The target is FabZ from Levilactobacillus brevis, the 3-hydroxyacyl-[acyl-carrier-protein] dehydratase of bacterial fatty acid synthesis. The site is a surface of strands and adjoining loops, rich in charged side chains, with valines and a tyrosine among them. The binder is an antibody Fv, made of a VH and a VL chain. All structures and binding effects described here are computed, and none has been measured in a laboratory.

Target sequence: MSVLTAAEIMTLIPNRYPILFMDRVDELNPGESITCTKNVTINEEFFQGHFPGNPVMPGVLIIESLAQAASILILKSEQFQGETAYLGAIKQAKFRKVVRPGDVLSLYVEMVKQRSNMGTVKCTASVGEKVACSADLTFIVAAADDKI

Starting design: VH: EVQLLESGGGLVQPGGSLRLSCAASGFTFDNYRDSWVRQAPGKGLEWVSSIRDDGDSTYYADSVKGRFTISRDNSKNTLYLQMNSLRAEDTAVYYCAREEFGPGPDKRGQAVWGQGTTVTVSS VL: QAVLTQPASLSASPGASASLTCTLRSGINVLEYTIYWYQQKPGSPPQYLLRYYSDSRKQQGSGVPSRFSGSKDASANAGILLISGLQSEDEADYYCMILNSSRLVFGGGTKLTVL

The two are predicted to dock like this:
């Protein structure tokens, strides 16, 4: 049984179709880690352009999926309730396996470092036992009504 | 499989210093957390300190904060614990442990432990 | 109050089952934590047994017999290690652990005696 459904995820983050890439939260350890699932289906809008006749999930959208999972982890911590997490940096992104329709992504995010209004997470997206993507992400946390 | 070997334990007087080492060998994943966990004679496990594979994300138990420093030398795949201002209550077997975060979400939490090194703090 | 509380000892007969509890203090909820379990035999380092978040999110350590299993009792705010079909080699100390604020928090341990 999932910890959060897609409907519950939409109560926590503002992302919507076509830029919502989490179908459920499978595990959530507040302040520590989160694991989410993204089913990669033939029906994804981005496959129309990436690439005609050869559907491959764009690496940057795998990173976006990890960033959305990280947003949930960060916003569920008690110290950041009522705030918004903005992606500040992407470091050491590596893409090791092509992701195609029919794949199921497991999105793992772990809190590593937190200072002031910034946090660093380590992220891994996997298909089965194979890493598809890894990256370090830095988030900036601000009040929900702050102007960007 | 990663193998861990501690060294640097011994007898030291109160107020003294020791540096423990934990050499890692064998296969490991890039993403891991190294920890020192100690066990006083006849007592349970007590977490002391942790460091991530990046070498910069460090964590300390309140009982050792300010006295102990965890570090790594990634070129030697070696974990260190610098212990200063030692007290009698620091007497314990010190284990190093590595938790590797393999490629899938089901791989985390599998700790590998060393055999331990004994630290005795007495006059 | 200790973050994790385990009974100091437990005895059970060979072939029976033992249920080892790991109770979280009030103010933190067992349903939000992955409970890690370790076994330690005299003179040896601890060894990883298993972790349990839910029935769909759990993991058995390599080489750990299936008679070891994890669960939770939400009404007691506790993680549970169940050992069925007890054998003499199961006599050991058992520790639970959680990650809390990036710290490893161990319970006090339970000494299991198989009589």
């Amino acid at each position: 049984m999932s910890v959060l459904t897609a409907a519950e995820i939409m109560t926590l983050i503002p992302n919507r179709y076509p830029i919502l890439f989490m179908d459920r939260v499978d595990e959530l350890n507040p302040g520590e880690s989160i694991t989410c699932t993204k089913n990669v289906t033939i029906n994804e809008e981005f496959f129309q352009g990436h690439f005609p006749g050869n559907p491959v999930m764009p690496g940057v959208l795998i990173i976006e999926s990890l960033a959305q999972a990280a947003s949930i982890l960060i916003l569920k911590s008690e110290q950041f309730q009522g705030e918004t997490a903005y992606l500040g940096a992407i470091k050491q992104a590596k893409f090791r396996k092509v992701v195609r329709p029919g794949d199921v992504l497991s999105l793992y995010v772990e809190m590593v470092k937190q200072r002031s209004n910034m946090g660093t997470v380590k992220c891994t997206a996997s298909v089965g036992e194979k890493v598809a993507c890894s990256a370090d992400l830095t988030f900036i946390v601000a009040a929900a009504d702050d102007k960007i | 499989e990663v193998q861990l070997l501690e060294s640097g334990g011994g007898l030291v007087q109160p107020g003294g210093s020791l540096r423990l080492s934990c050499a890692a060998s064998g296969f490991t994943f890039d993403n891991y957390r190294d920890s020192w966990v100690r066990q006083a004679p006849g007592k349970g496990l007590e977490w002391v300190s942790s460091i991530r594979d990046d070498g910069d994300s460090t964590y300390y138990a309140d009982s050792v904060k300010g006295r102990f420093t965890i570090s790594r030398d990634n070129s030697k795949n070696t974990l260190y614990l610098q212990m200063n201002s030692l007290r009698a209550e620091d007497t314990a077997v010190y284990y190093c442990a590595r938790e590797e975060f393999g490629p899938g979400p089901d791989k985390r939490g599998q700790a590998v432990w060393g055999q331990g090194t004994t630290v005795t703090v007495s006059s | 109050q200790a973050v994790l509380t385990q009974p100091a000892s437990l005895s059970a007969s060979p072939g029976a089952s033992a249920s080892l509890t790991c109770t979280l203090r009030s103010g933190i909820n067992v349903l939000e934590y992955t409970i890690y379990w370790y076994q330690q035999k005299p003179g040896s380092p601890p060894q990883y047994l298993l972790r349990y978040y839910s029935d769909s999110r759990k993991q058995q350590g390599s080489g750990v017999p299936s008679r070891f299993s994890g669960s939770k009792d939400a009404s007691a705010n506790a993680g549970i290690l169940l050992i069925s079909g007890l054998q003499s080699e199961d006599e050991a100390d058992y520790y639970c652990m959680i990650l809390n604020s990036s710290r490893l928090v161990f319970g006090g341990g339970t000494k299991l005696t198989v009589l």

Numbering is sequential along each chain, and binder residues carry the prefix VH or VL. In the starting model, VH Arg33 and VH Arg52 form salt bridges with target Glu110, while VH Asp30 and VH Asp53 pair with target Arg96 and Lys122, respectively. CDR-H3 lies against target Tyr108, Ser126 and Glu129. VL covers the target's N-terminus and the stretch from Asp26 to Glu32.

The first variant combines VH Arg33Lys in CDR-H1 with VH Lys107Asn in CDR-H3, and it wins on predicted affinity against the starting design. The old side chains form salt bridges with target Glu110 and Glu129, respectively, while neither new one keeps a stable contact. Exposed salt bridges can be worth little once the cost of shedding water is paid, but the contacts do not explain the gain. Both substitutions are carried forward.

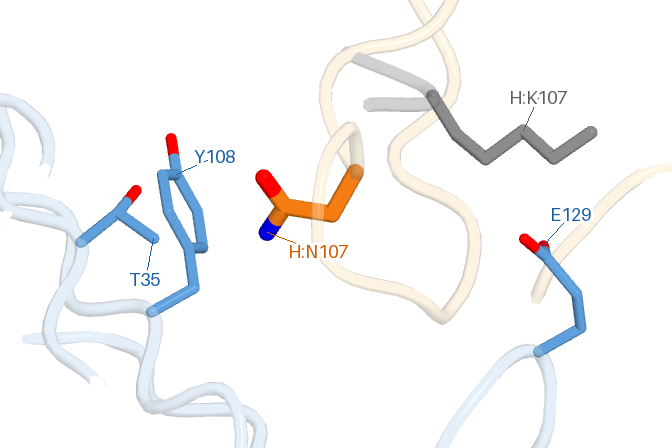
VH Lys107Asn, with the old side chain in gray, the new one in orange, and target Thr35, Tyr108 and Glu129 in blue. In every panel, a dashed line is a polar contact in that particular model; the text counts only contacts that most of the models share.

If VL Glu32Tyr is made in CDR-L1, binding is likely to be much poorer than for the best design so far. The glutamate rests against target Pro30, and the tyrosine extends that contact to Val3 and Leu28. Elsewhere, however, VH Phe101 loses its packing against target Glu110. The bulky ring may shift the way the Fv sits, at a cost greater than the local gain. The glutamate stays.

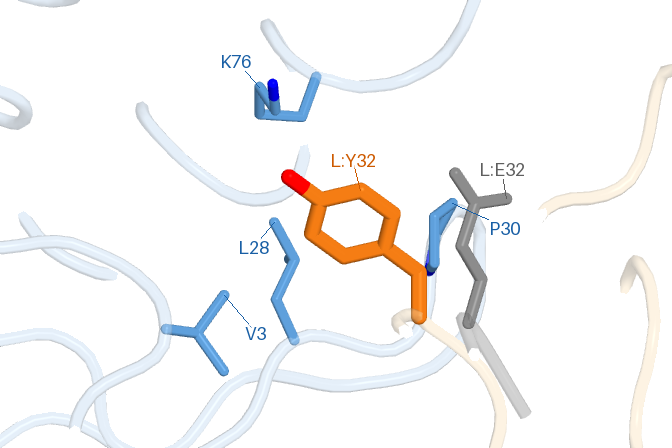
VL Glu32Tyr beside target Val3, Leu28, Pro30 and Lys76.

VH Asn107Tyr together with VL Tyr53Phe, in CDR-L2, appears highly detrimental to predicted binding. Beforehand, VH Asn107 has no lasting contact, while VL Tyr53 lies against target Val3, Glu27 and Leu28 and hydrogen-bonds to the Leu28 backbone. The variant cannot be placed reliably on the target, so its new contacts are unknown. Loss of the VL tyrosine's hydroxyl is a plausible cause, as is the added bulk in CDR-H3. Neither substitution is kept.

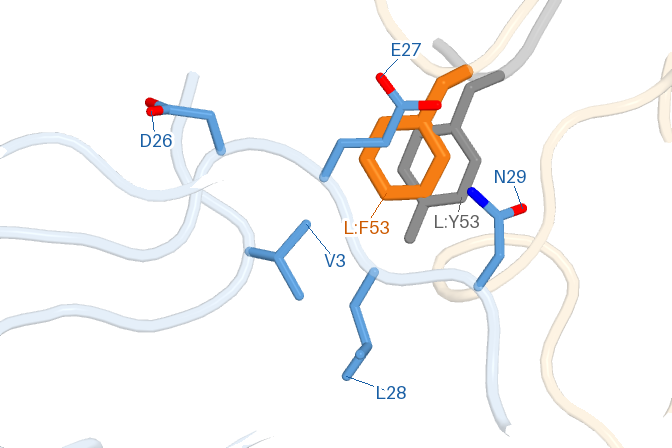
VL Tyr53Phe with target Val3 and the stretch from Asp26 to Asn29.

VH Arg108Val with VL Ser101Tyr, compared with the best design so far, is predicted to reduce affinity. In CDR-H3, valine gives up the arginine's light touch on target Tyr108. In CDR-L3, tyrosine keeps the backbone hydrogen bond to target Glu32 and adds packing against Gly31. VH Phe101 again comes away from target Glu110. Either substitution could be responsible, and both are dropped.

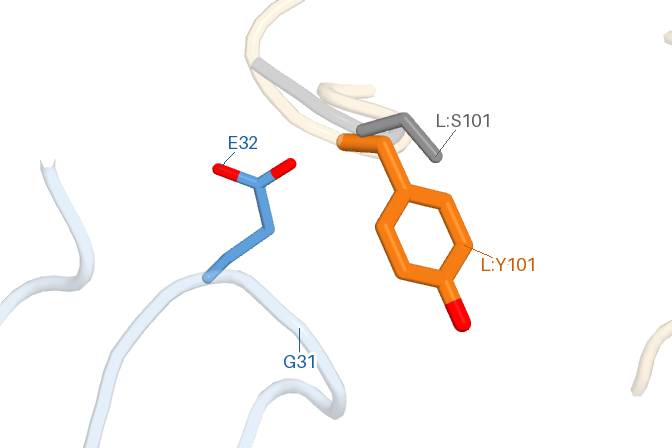
VL Ser101Tyr next to target Gly31 and Glu32.

If VH Asn31Glu is applied to CDR-H1, binding is expected to go down. The asparagine sits against target Lys122, whereas the glutamate only grazes Thr124 and Ser134. Although the lysine offers a complementary charge, no salt bridge forms, so the longer side chain seems to surrender a contact for little return. The asparagine is retained.

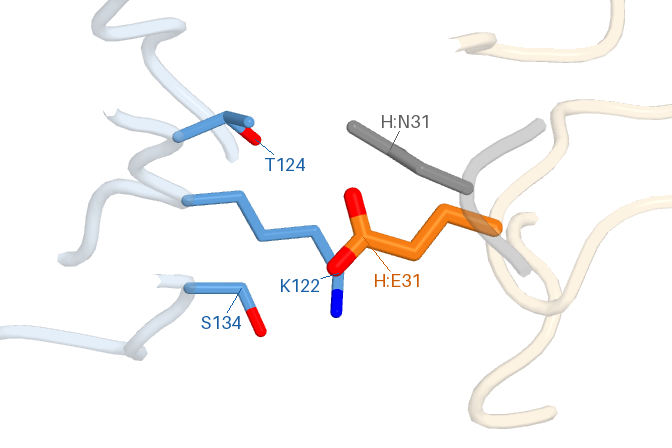
VH Asn31Glu among target Lys122, Thr124 and Ser134.

The prediction for VH Asn107Glu is that it probably makes a worse binder. Neither side chain holds on to the target, but nearby VH Pro103 loses its contact with target Glu129. A new negative charge may push CDR-H3 away from that acidic residue. The substitution is set aside.

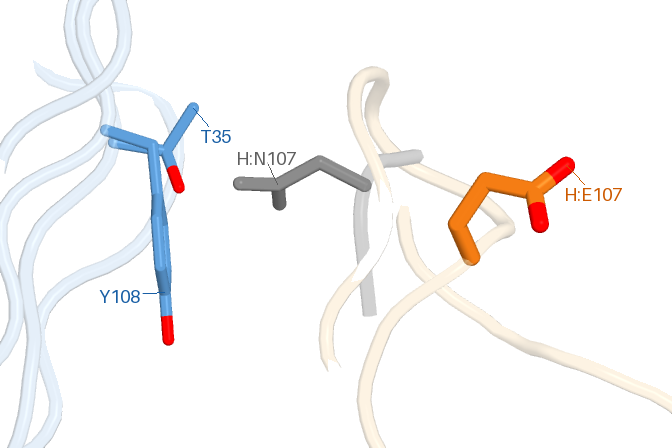
VH Asn107Glu with target Thr35 and Tyr108.

Against the best design so far, the VH Pro103Gly variant wins on predicted affinity. This CDR-H3 proline lies against target Glu129, Lys130 and Val131, while glycine only brushes Thr124, Ser126 and Val131. The gains appear elsewhere: VH Pro105 settles against target Glu129, VH Asp106 makes a backbone hydrogen bond to the same residue, and VH Asp30 adds a salt bridge to target Lys94. Glycine allows backbone angles that proline forbids, which probably lets the rest of the loop fit better. It is carried forward.

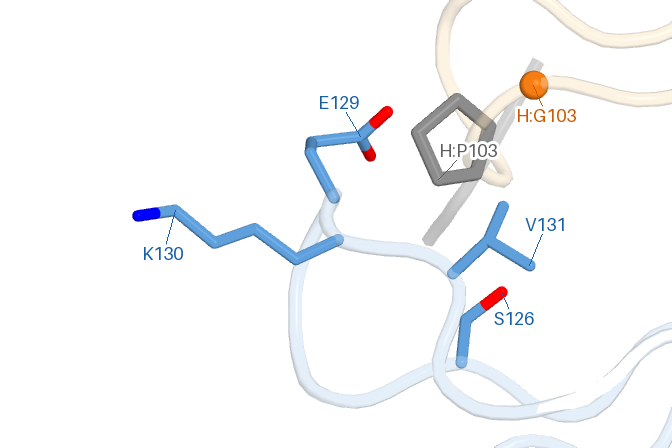
VH Pro103Gly beside target Ser126, Glu129, Lys130 and Val131.

If VH Lys33Arg and VH Arg52Asn are made together, binding is likely to be far poorer. The restored VH Arg33 pairs with target Glu110, but the asparagine in CDR-H2 loses its predecessor's salt bridge to that residue and most of its contact with target Val112. The contacts gained with VH Gly103 also disappear, although VL Arg51 finds a salt bridge with target Glu27. Pairing Glu110 from another position does not seem sufficient here, and both substitutions are discarded.

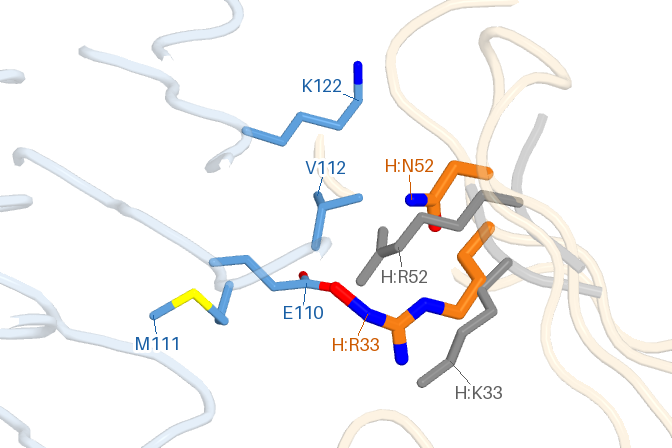
VH Arg52Asn and VH Lys33Arg with target Glu110, Met111, Val112 and Lys122.

The CDR-H3 pair VH Asp106Leu and VH Arg108Lys appears detrimental to modelled binding. Leucine removes a negative charge close to target Glu129 and rests against Ser126 and Glu129, but the backbone hydrogen bond is lost. Lysine fails to keep the arginine's contact with target Tyr108. VL gains some contacts, yet VH Pro105 leaves target Glu129 and VH Asp30 loses its salt bridges to target Lys94 and Arg96. These losses apparently outweigh any relief of repulsion, and the pair is not kept.

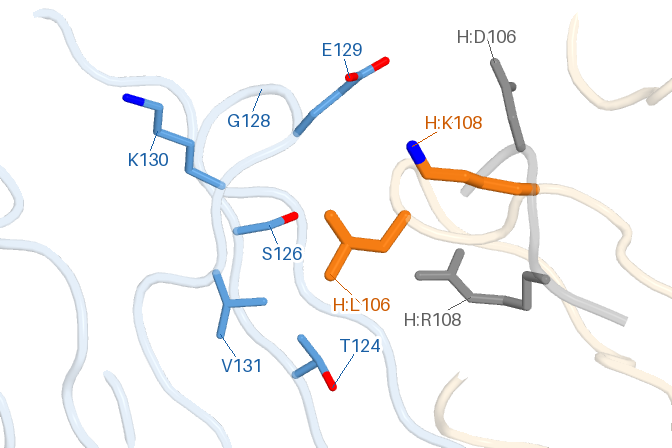
VH Asp106Leu and VH Arg108Lys near target Ser126, Glu129 and Val131, with the old binder superimposed on the new pose.

VH Phe101Ala, compared with the best design so far, is predicted to reduce affinity. The ring in CDR-H3 lies against target Tyr108 and Glu110, and alanine reaches neither. VH Pro105 also loses its packing against target Glu129, and VH Asp106 its hydrogen bond there. A new hydrogen bond from VH Asn31 to target Thr124 and a salt bridge from VH Asp54 to target Lys122 do not make up the difference. The phenylalanine, which may help seat the loop, stays.

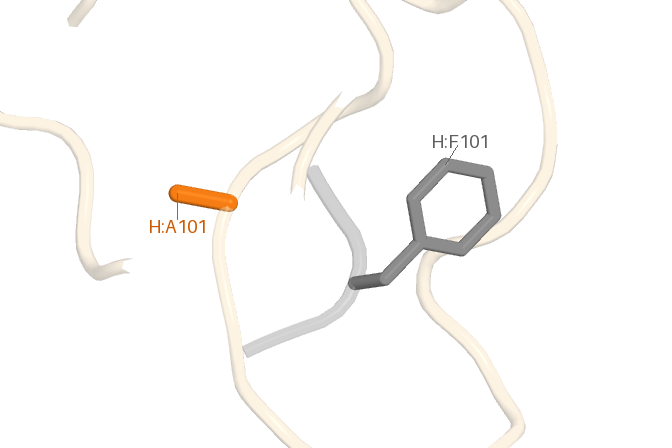
VH Phe101Ala, with the old binder superimposed on the new pose and no target residue near enough to draw.

If VH Arg52Ile and VH Asp106Arg are applied, binding is expected to fall. Isoleucine keeps the contact with target Val112 but cannot form the salt bridge to Glu110. The new arginine keeps the backbone hydrogen bond and packing at target Glu129 and removes the like charge, without forming a salt bridge. CDR-H3 gains contacts with target Lys122, Thr124 and Ser126, while VL Thr34 loses a backbone hydrogen bond to target Asn29. Leaving Glu110 unpaired is a plausible cost, though the pair does not isolate it. Neither substitution is adopted.

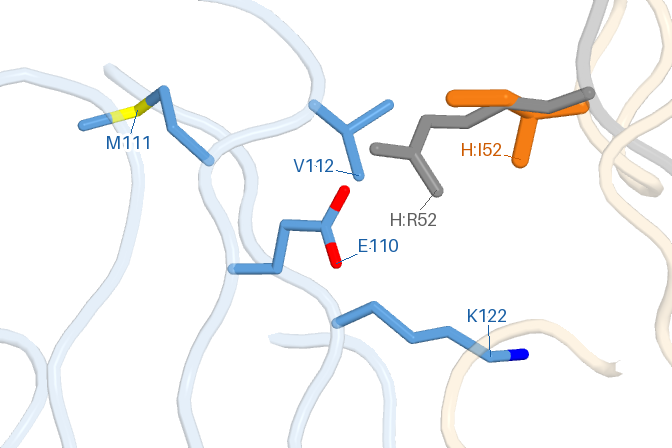
VH Arg52Ile facing target Glu110, Met111, Val112 and Lys122.

For VH Asn107Lys combined with VL Tyr33Arg, the prediction is a better binder. VH position 107, now back to its starting lysine, just grazes target Glu129 before and after. In CDR-L1, the tyrosine brushes target Asn29, and the arginine brushes both Asn29 and Pro30. VL Leu99 gains packing against target Glu32. Added positive charge may suit a site with so many acidic residues, but these faint contacts do not settle the cause. Both substitutions are carried forward.

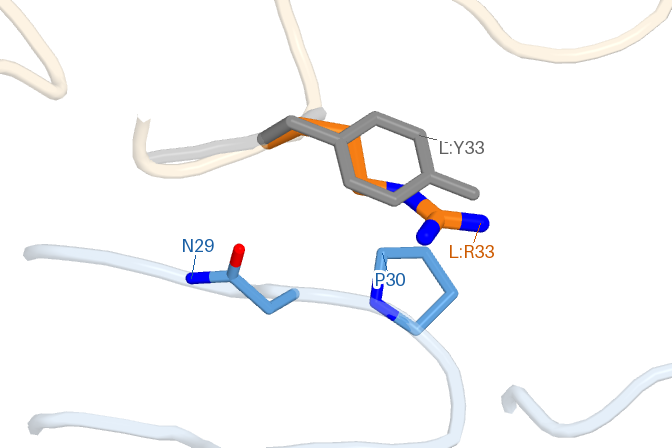
VL Tyr33Arg beside target Asn29 and Pro30.

Against this new best design, the VH Arg52Lys variant loses on computed affinity. Lysine preserves the salt bridge to target Glu110 but not the arginine's packing against Glu110, Val112 and Lys122. This single substitution suggests that charge is only part of the position's job, and that the broad, flat guanidinium group also supplies useful surface. The arginine remains.

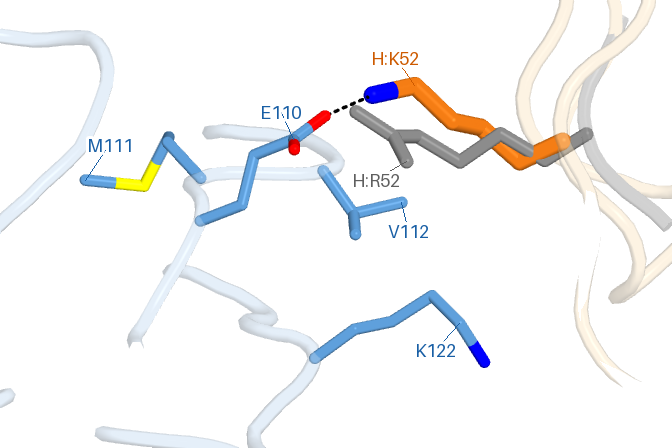
VH Arg52Lys with target Glu110, Met111, Val112 and Lys122.

If VH Arg108Val is made on its own, binding is likely to be poorer. Valine still meets target Tyr108, VH Pro105 reaches target Thr35, and VL Thr34 and VL Arg51 gain polar contacts with target Glu27. However, VH Pro105 comes off target Glu129 and the backbone hydrogen bond from VH Asp106 breaks. The arginine may therefore matter through the shape it gives CDR-H3, and it is kept.

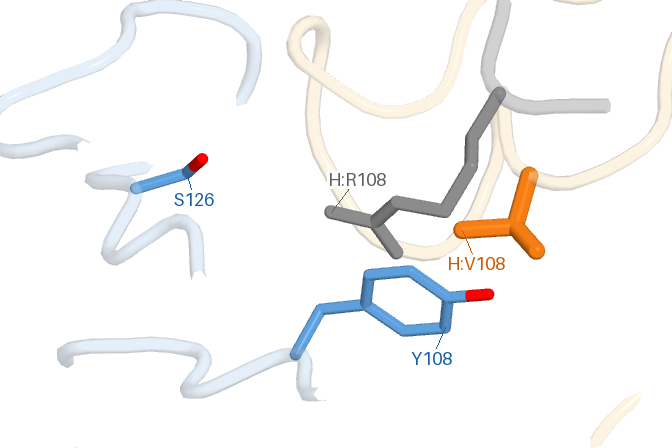
VH Arg108Val next to target Tyr108 and Ser126.

VH Gly103Arg with VH Arg108Lys appears to weaken predicted binding. Like the glycine, the new arginine only skims the target, now at Gly128, Glu129 and Val131, and the lysine maintains contact with target Tyr108. VH Lys33 and VL Thr34 gain polar contacts with target Glu110 and Glu27, respectively, but VH Pro105 and VH Asp106 lose their hold on target Glu129. A disturbed loop is again a possible explanation, and neither substitution is retained.

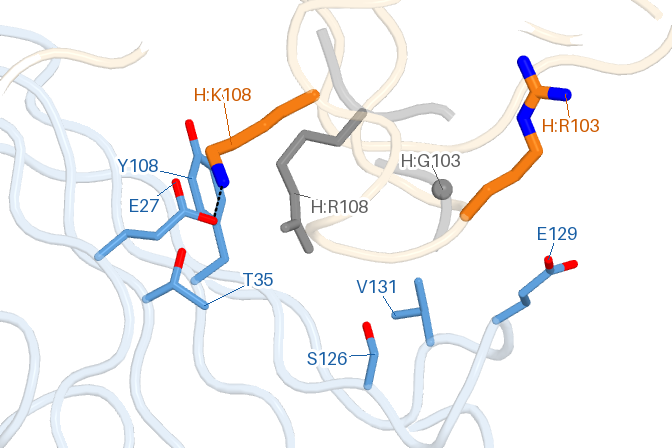
VH Gly103Arg and VH Arg108Lys with target Glu27, Tyr108, Ser126, Glu129 and Val131.

The CDR-H2 pair VH Arg52His and VH Tyr59Phe, compared with the best design so far, is predicted to leave affinity about the same. Histidine keeps only the packing against target Lys122, and VH Lys33 takes over the salt bridge to target Glu110. Phenylalanine trades a hydrogen bond to the backbone of target Val112 for packing on that residue. Elsewhere, packing is gained at target Arg96 and Thr124, while contacts are lost at Lys94 and Glu129. The changes seem to balance, and the design stays as it is.

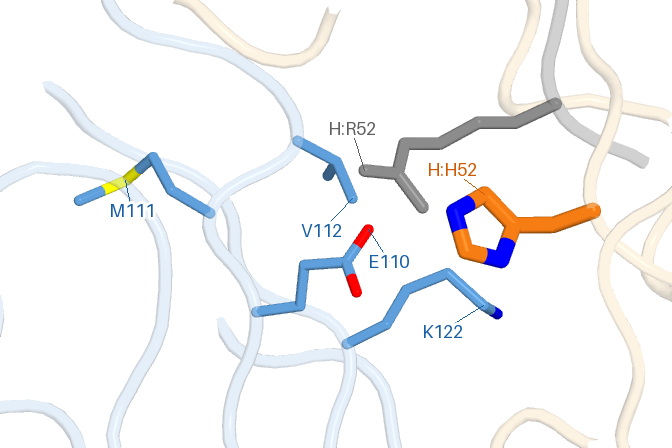
VH Arg52His beside target Glu110, Met111, Val112 and Lys122.

If VH Phe101Asn is applied, binding is expected to stay roughly flat. Asparagine gives up the ring's contact with target Tyr108, but it still lies against Glu110 and adds a hydrogen bond to it. That may be why it is tolerated where alanine is not. With no clear gain, the phenylalanine is kept.

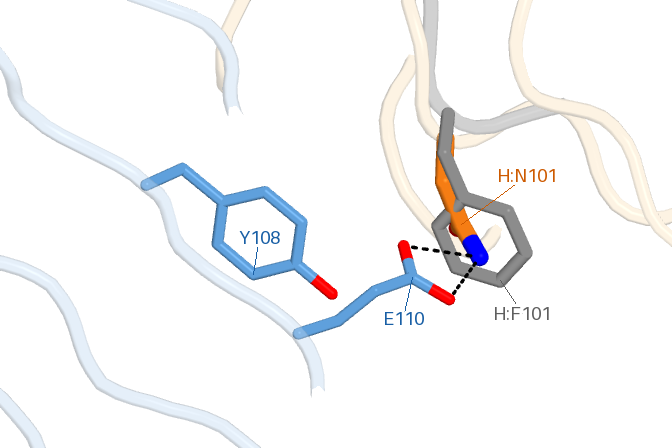
VH Phe101Asn with target Tyr108 and Glu110.

The best design overall carries VH Arg33Lys, VH Pro103Gly and VL Tyr33Arg, with VH position 107 returned to lysine. It is predicted to bind far better than the starting design, and its interface is modelled with confidence.

Final design: VH: EVQLLESGGGLVQPGGSLRLSCAASGFTFDNYKDSWVRQAPGKGLEWVSSIRDDGDSTYYADSVKGRFTISRDNSKNTLYLQMNSLRAEDTAVYYCAREEFGGGPDKRGQAVWGQGTTVTVSS VL: QAVLTQPASLSASPGASASLTCTLRSGINVLERTIYWYQQKPGSPPQYLLRYYSDSRKQQGSGVPSRFSGSKDASANAGILLISGLQSEDEADYYCMILNSSRLVFGGGTKLTVL

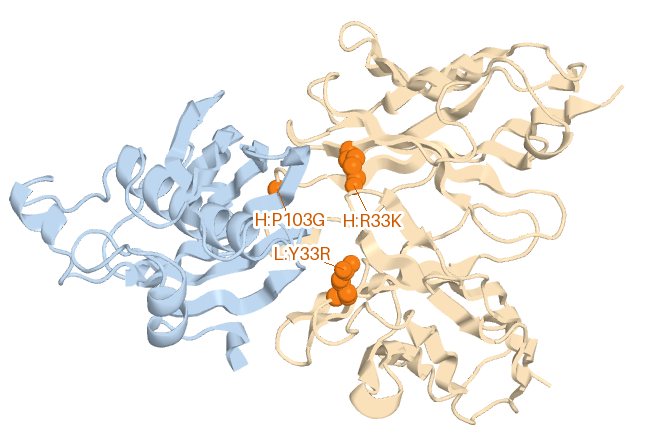
The final complex, with the target in pale blue, the binder in pale orange, and side chains that differ from the start as orange spheres.

Against this target, the predictions favor a positive partner for target Glu110 together with packing around it. VH Arg52 supplies both. Lysine there falls short, and histidine holds level in a variant that also has VH Phe59 and recruits VH Lys33. VH position 101 needs a side chain that reaches target Glu110, whether aromatic or hydrogen-bonding. In the rest of CDR-H3, the predictions favor a flexible VH Gly103 and an arginine at VH position 108, with VH Pro105 and VH Asp106 seated against target Glu129. The acidic VH Asp30 and VH Asp53 pair with target Lys94, Arg96 and Lys122, though neither is tested by substitution.

On the other side, the favored design keeps VL Tyr53 hydrogen-bonded to the backbone of target Leu28, VL Thr34 on target Asn29, VL Arg57 paired with target Glu27, and the CDR-L3 backbone on target Glu32. The predictions argue against glutamate at VH positions 31 and 107, tyrosine at VL position 32, and alanine at VH position 101. They also generally disfavor substitutions that add a local contact while loosening CDR-H3 from target Glu110 or Glu129.